A tryptophan, with its broad aromatic ring, sat on a helix at this site on our target, a DJ-1 family protein from Campylobacterales. Facing it was a minibinder of 68 residues. Every structure and every effect on binding here came from computation, not from a laboratory measurement.

The target sequence: MKTVLVPLATGFEEIEFMGIADTLKRAGVNVIIAGLNGANVVVGANGIGVKAEVSLDDVNVDSLDAIALPGGWDGMDNLKKDSRILKIIQTLNEKQKLVSAVCASPLVLEEAKVLPDNYTCYPGCEDPITHGQRQDKPVVVSGNVITSAGPATAILFGLEIVKHLVGGEKYMEVKEGLLIPMITHH

The starting binder: GLEREIERLGRRYPIAFEYYLRQYARIFRRRHGLDPYDAANAAQFIRELEAFLARQGERFERYRRADQ

Computed backbone of the complex, before any changes:
Amino acid sequence: MKTVLVPLATGFEEIEFMGIADTLKRAGVNVIIAGLNGANVVVGANGIGVKAEVSLDDVNVDSLDAIALPGGWDGMDNLKKDSRILKIIQTLNEKQKLVSAVCASPLVLEEAKVLPDNYTCYPGCEDPITHGQRQDKPVVVSGNVITSAGPATAILFGLEIVKHLVGGEKYMEVKEGLLIPMITHH
Amino acid sequence: GLEREIERLGRRYPIAFEYYLRQYARIFRRRHGLDPYDAANAAQFIRELEAFLARQGERFERYRRADQ
Repeated sequence: MKTVLVPLATGFEEIEFMGIADTLKRAGVNVIIAGLNGANVVVGANGIGVKAEVSLDDVNVDSLDAIALPGGWDGMDNLKKDSRILKIIQTLNEKQKLVSAVCASPLVLEEAKVLPDNYTCYPGCEDPITHGQRQDKPVVVSGNVITSAGPATAILFGLEIVKHLVGGEKYMEVKEGLLIPMITHH
Repeated sequence: GLEREIERLGRRYPIAFEYYLRQYARIFRRRHGLDPYDAANAAQFIRELEAFLARQGERFERYRRADQ
């Protein structure tokens, strides 16, 4: 069973968090929902509260197969400022485990010095990045790094994580169950 | 003044405007070491913010055309 850390920071993007967490859970992934300030309710960018299951301090990094960062400008900023988050990203990257981020949160990967030259992000978030090139795509895979553009692409981002960690059969099963083929052929 | 110029930009570039305003204010502080809301810096901040917004507007226009 694969284990993915999804950290929650005040100001997280609610669509992106749920698009990641729900999609991974449908695939049978063990999703650790960790609050930066304890196992408390975390309020997102649009005022929706989500109960974090554990404190970030209680996460065992050695148990993780991946980290997936929700976006939201304030959420991204709070993740980027947190040395625990940066260290987890760096540790997973050193082990060639999956690191991933959507929307503004590729800037957290950049702060941790693990963002590759080919990535995506919400349009405009690439402005402070001085290497590589933002790809204008919903999801970009570069080695052990997966990035995605924003709220509407968050399910596709979660599906790409499923493909990477679990495999193509589960990816197709979850994609079909989420009705993605219905909306992409509408 | 600065407030009037910000209102003008929000009308011209409405998509995610509050998000982009906050994002570029932080970029401006980091890049220049200056307060974007200080009157001494207003002209530079507005000029740079407008260029940033225009680049994003081109992308949003492309997405809209592709959706048609």

The binder's second helix lay against that tryptophan, Trp73, and reached the target's acidic Asp74 and Asp77. Its second and third helices shared the target loop from Tyr122 to Gly124, while binder arginines paired with the target's Glu126, Asp127 and Asp136. Each mutant was made from the best design so far, which I'll call the baseline, and judged against it.

With isoleucine in place of Phe60, the first mutant was expected to bind less well than the baseline. The phenylalanine, on the binder's third helix, had rested against the target's Tyr122, and the mutant could not be placed reliably on the target. Perhaps a smaller, branched side chain was a poor substitute for a flat ring.

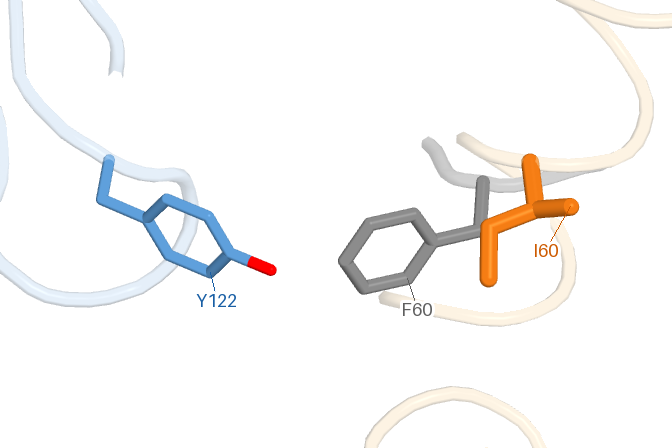
Isoleucine (orange) in place of the binder's Phe60 (gray), with the target's Tyr122 in blue. Throughout, dashed lines are the polar contacts of just the one model drawn; the text goes by what most predictions agree on, which may be fewer bonds.

With tyrosine in place of Arg26 and glutamate in place of Arg59, predicted affinity fell. Arg26 had touched the target's Trp73 and formed salt bridges with Asp74 and Asp77, while Arg59 had paired with the target's Glu126. No dependable arrangement emerged. Losing positive charge beside an acidic surface may have hurt, but neither swap could be blamed alone.

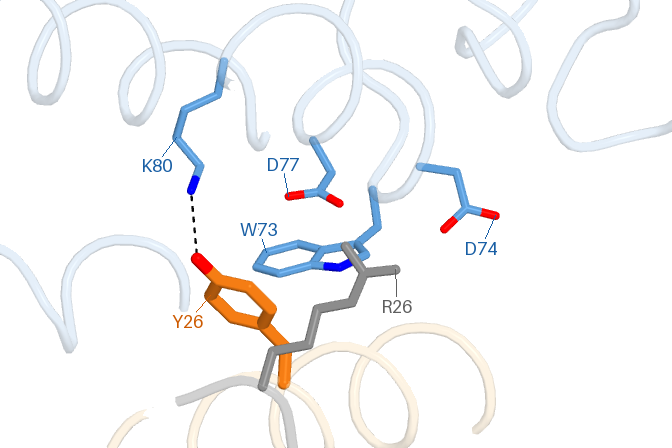
Tyrosine in place of Arg26, with the target's Trp73, Asp74, Asp77 and Lys80.

The computed effect of lysine in place of Arg22 was about neutral. From the second helix, either side chain made a salt bridge with the target's Asp74, suggesting that either positive group would serve. The arginine stayed.

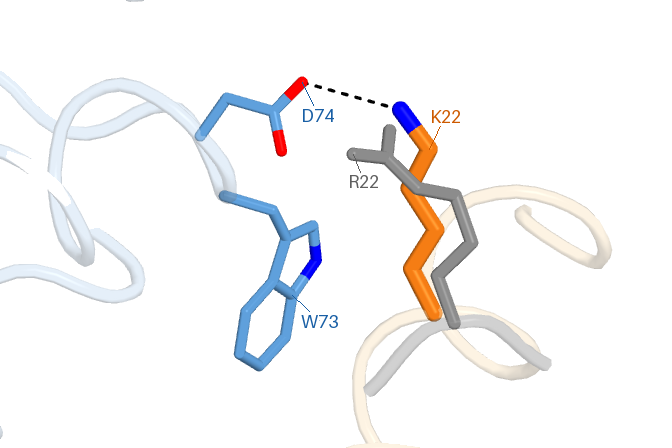
Lysine in place of Arg22, with the target's Trp73 and Asp74.

For tryptophan in place of Arg26, little effect on affinity was expected. The new ring kept the contact with the target's Trp73 and reached Pro128, but gave up the salt bridges to Asp74 and Asp77. Added packing may have offset the lost charge pairing, and the baseline stood.

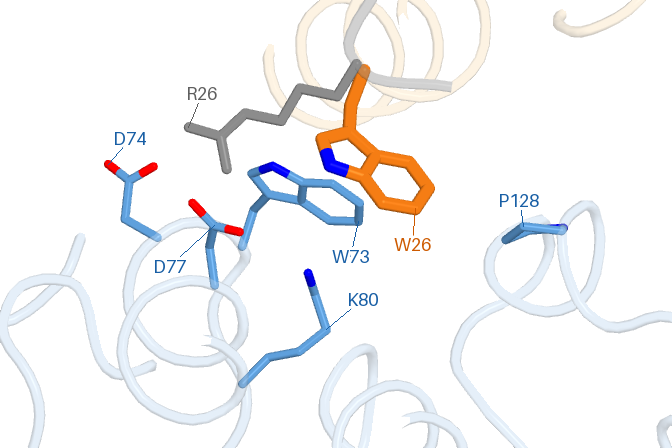
Tryptophan in place of Arg26, with the target's Trp73, Asp74, Asp77, Lys80 and Pro128.

Once the binder had lysine in place of Arg55 and isoleucine in place of Arg59, binding was expected to drop sharply. These third-helix arginines had paired with the target's Asp127 and Glu126, respectively. The mutant's placement was too uncertain to show new contacts, and I can't divide the loss between the swaps.

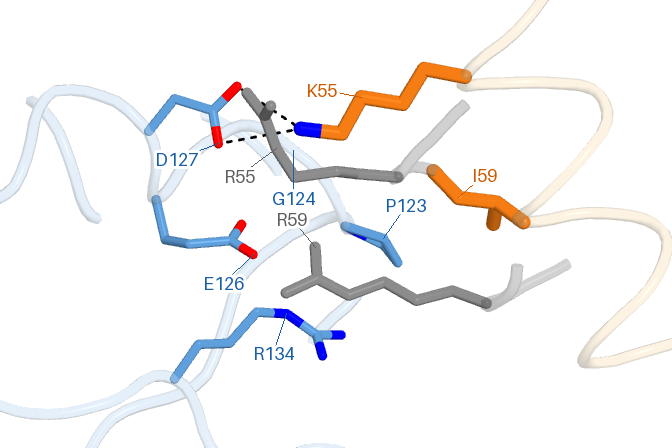
Isoleucine in place of Arg59 and lysine in place of Arg55, with the target's Pro123, Gly124, Glu126, Asp127 and Arg134.

With glutamine in place of Arg55 as the only swap, modelled affinity fell. Again there was no trustworthy complex to inspect. Neutral glutamine cannot form the arginine's salt bridge to the target's Asp127, which may have helped hold the starting design in position.

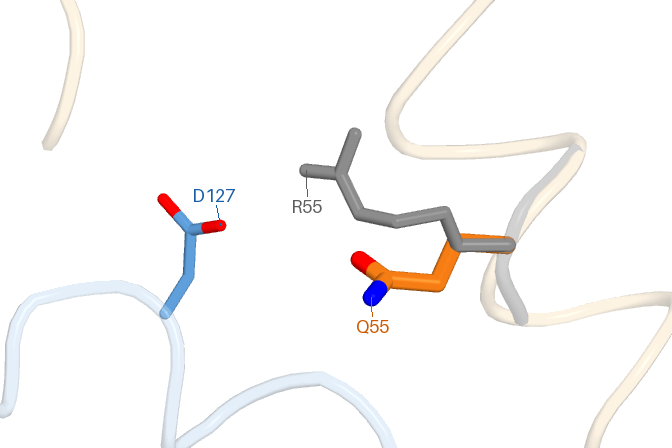
Glutamine in place of Arg55, laid onto the earlier design's pose, with the target's Asp127.

The predicted effect of leucine in place of Gln23 was an improvement. On the second helix, glutamine had touched the target's Trp73 and hydrogen-bonded to the backbone of Gly124. Leucine gave up that bond and lay against Trp73 and Cys125, while the binder's Ile27 gained contact with the target's Pro128. Nonpolar packing apparently suited this spot, and this mutant became the baseline.

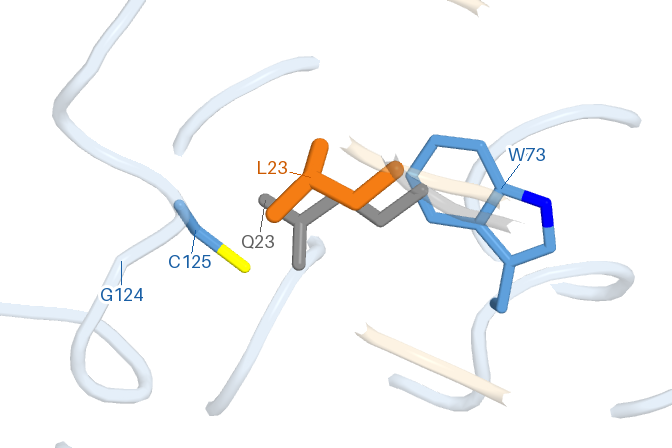
Leucine in place of Gln23, with the target's Trp73, Gly124 and Cys125.

For phenylalanine in place of Tyr19, the expected effect on affinity was beneficial. In the baseline, this tyrosine, a helical turn from Leu23, touched only the target's Trp73. Phenylalanine reached Ala104, Tyr122 and Cys125 as well. Burying a hydroxyl without a partner is costly, so removing it may have let the ring settle in. The swap was carried forward.

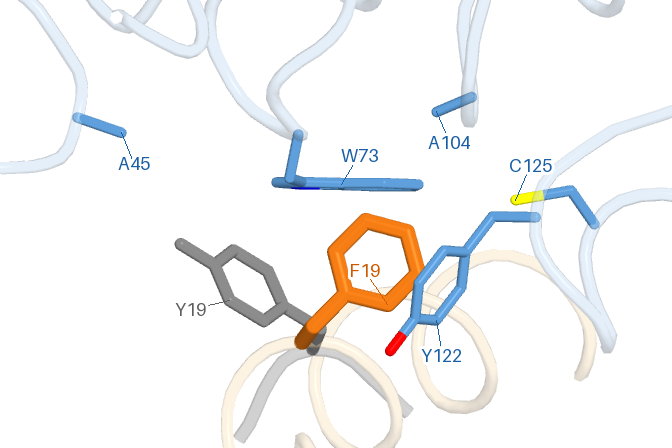
Phenylalanine in place of Tyr19, with the target's Ala45, Trp73, Ala104, Tyr122 and Cys125.

Once tyrosine stood in place of Phe60, binding was expected to decrease. Packing against the target's Tyr122 gave way to a hydrogen bond with the same residue. Together with the isoleucine mutant, this suggested a preference for a plain aromatic ring, and Phe60 stayed.

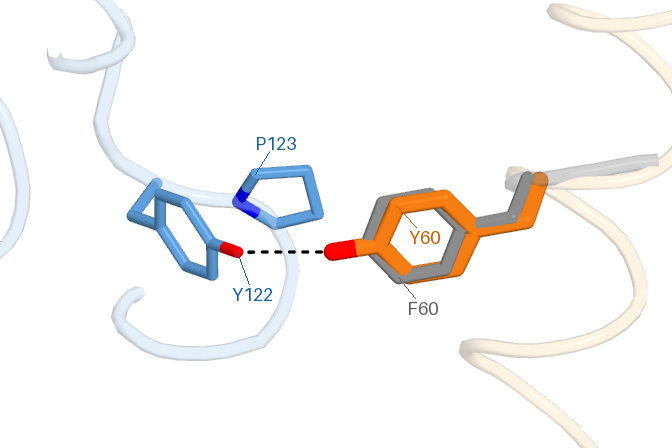
Tyrosine in place of Phe60, with the target's Tyr122 and Pro123.

With asparagine in place of Tyr24 and isoleucine in place of Tyr63, predicted affinity fell steeply. Tyr24 had only grazed the target's Asp127, whereas Tyr63, on the third helix, had rested on the target's Pro123 and Asp136 and hydrogen-bonded to the latter. Neither replacement held a consistent contact. That made the loss of Tyr63 a plausible cause, though the swaps were never separated.

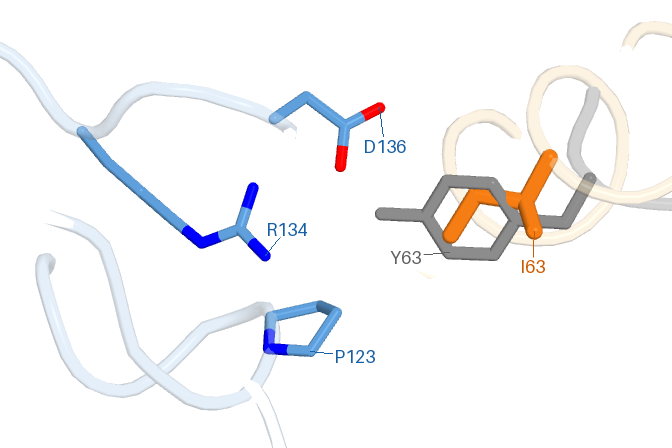
Isoleucine in place of Tyr63, with the target's Pro123, Arg134 and Asp136.

The computed effect of lysine in place of Arg22, now judged against the baseline carrying Phe19 and Leu23, was essentially neutral. Both side chains touched the target's Trp73 and paired with Asp74. The binder's Leu23 picked up contact with the target's Gly124 to no evident advantage, and the swap was left out.

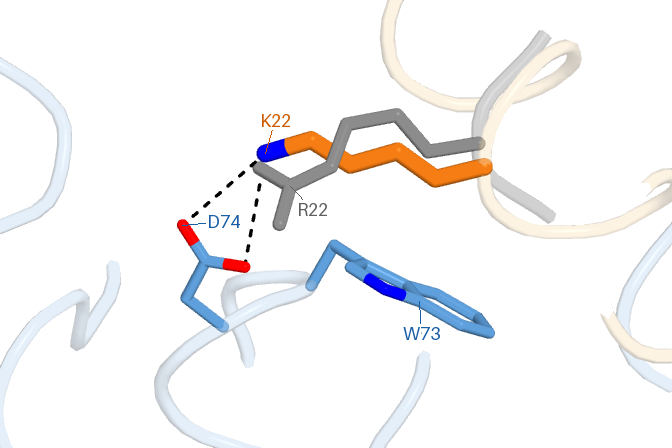
Lysine in place of Arg22, shown with Trp73 and Asp74 of the target.

For isoleucine in place of Tyr20 with threonine in place of Arg30, the predicted effect was detrimental. Tyr20 had covered the target's Tyr122 and Pro123 and hydrogen-bonded to the Pro123 backbone, while Arg30 had sat near the target's like-charged Lys80. Neither new residue engaged the target steadily. The binder's Ala16, Phe19 and Ile27 also lost contacts, although Leu23, Gln56 and Arg59 gained some. Any relief from repulsion seemed outweighed, but each swap's share remained unknown.

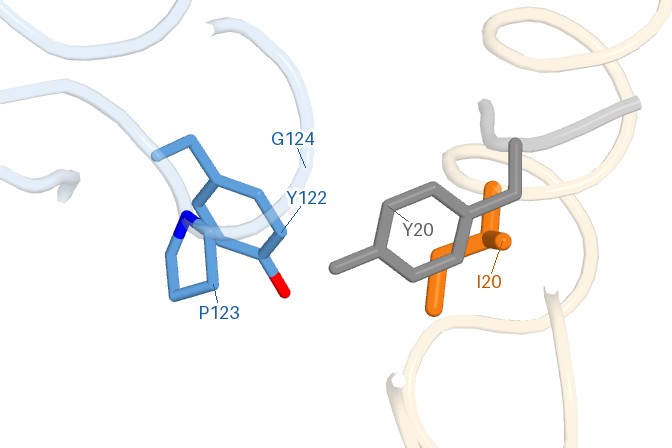
Isoleucine in place of Tyr20, with the target's Tyr122, Pro123 and Gly124.

Once serine was in place of Arg26, binding was expected to increase. In this baseline, arginine paired with the target's Asp77 but also lay near its Lys80 and Lys81. Serine still touched the target's Trp73 and may have eased that repulsion. The binder's Phe19, Leu23 and Arg59 gained contact with the target's Cys103, Gly124 and Pro123, respectively. Its Arg55 lost the salt bridge to the target's Asp127, apparently dispensable here. This became the baseline.

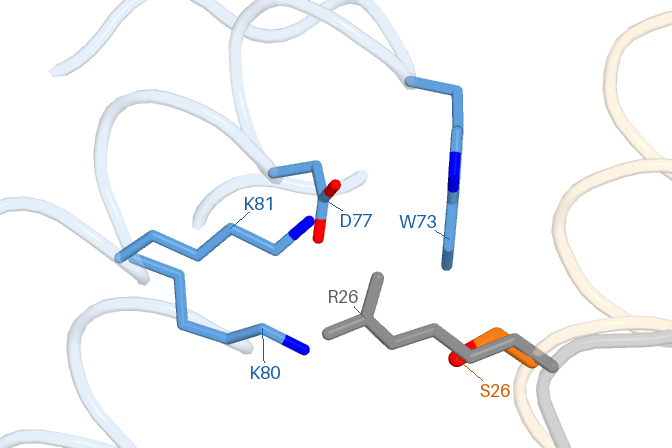
Serine in place of Arg26, with the target's Trp73, Asp77, Lys80 and Lys81.

With tyrosine in place of Leu23, modelled affinity fell. Tyrosine kept the contacts with the target's Trp73, Gly124 and Cys125, and added hydrogen bonds to the backbone of Gly124 and Cys125. However, the binder's Phe19, Ile27 and Arg59 lost their packing against the target's Cys103, Asp127 and Pro123. The larger ring may have disturbed the surrounding fit, and leucine stayed.

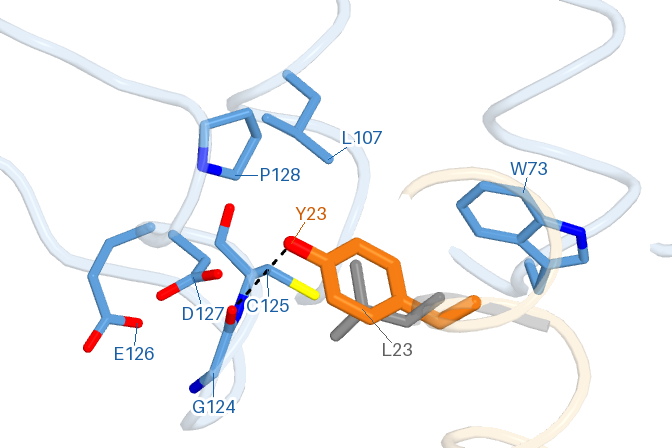
Tyrosine in place of Leu23, with the target's Trp73, Leu107 and Gly124 through Pro128.

The predicted effect of lysine in place of Arg22 together with tyrosine in place of Ser26 was an improvement. Lysine preserved the contact with the target's Trp73 and the salt bridge to Asp74, and now also packed against that aspartate. Tyrosine reached beyond Trp73 to the target's Lys80 and Pro128. Broader packing without a positive charge at position 26 may have helped, but tyrosine was never tried alone, so the credit belonged to the pair. Both were kept.

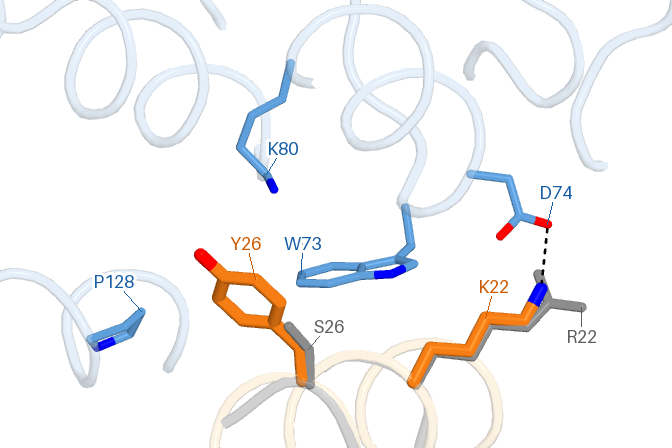
Lysine in place of Arg22 and tyrosine in place of Ser26, with the target's Trp73, Asp74, Lys80 and Pro128.

That mutant was the best overall. Carrying Phe19, Lys22, Leu23 and Tyr26, it was predicted to bind far better than the start, and its interface was modelled with confidence.

Its sequence: GLEREIERLGRRYPIAFEFYLKLYAYIFRRRHGLDPYDAANAAQFIRELEAFLARQGERFERYRRADQ

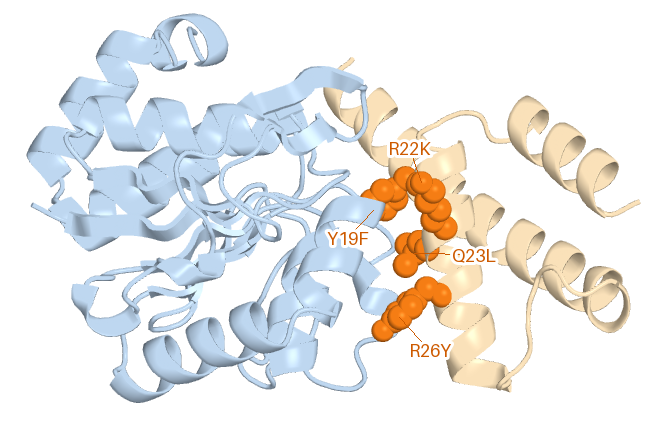
The final complex, with the target pale blue, the binder pale orange and the side chains that differ from the start as orange spheres.

So what did this target want from a binder? Around its Trp73 and Cys125, the predictions favored nonpolar side chains, with phenylalanine at binder position 19 and leucine at 23. Either arginine or lysine served at 22, opposite the target's Asp74. At 26, near the target's Lys80, they favored uncharged serine over arginine, and tyrosine further still when accompanied by Lys22, although tryptophan had merely matched arginine in the starting design.

Along the target's Tyr122 and Pro123, the predictions favored keeping the binder's aromatic rings: Phe60 and, on the evidence of paired swaps, Tyr20 and Tyr63. They also favored keeping arginines at 55 and 59 near the target's Asp127 and Glu126, though the former's salt bridge did not persist and the latter was only changed in pairs.

The things to avoid, by these predictions, were stripping away those rings or charges and putting tyrosine at binder positions 19, 23 or 60. At 23 and 60, a new hydrogen bond came with weaker predicted binding, which suggested that a close nonpolar fit was worth more there than an added polar contact.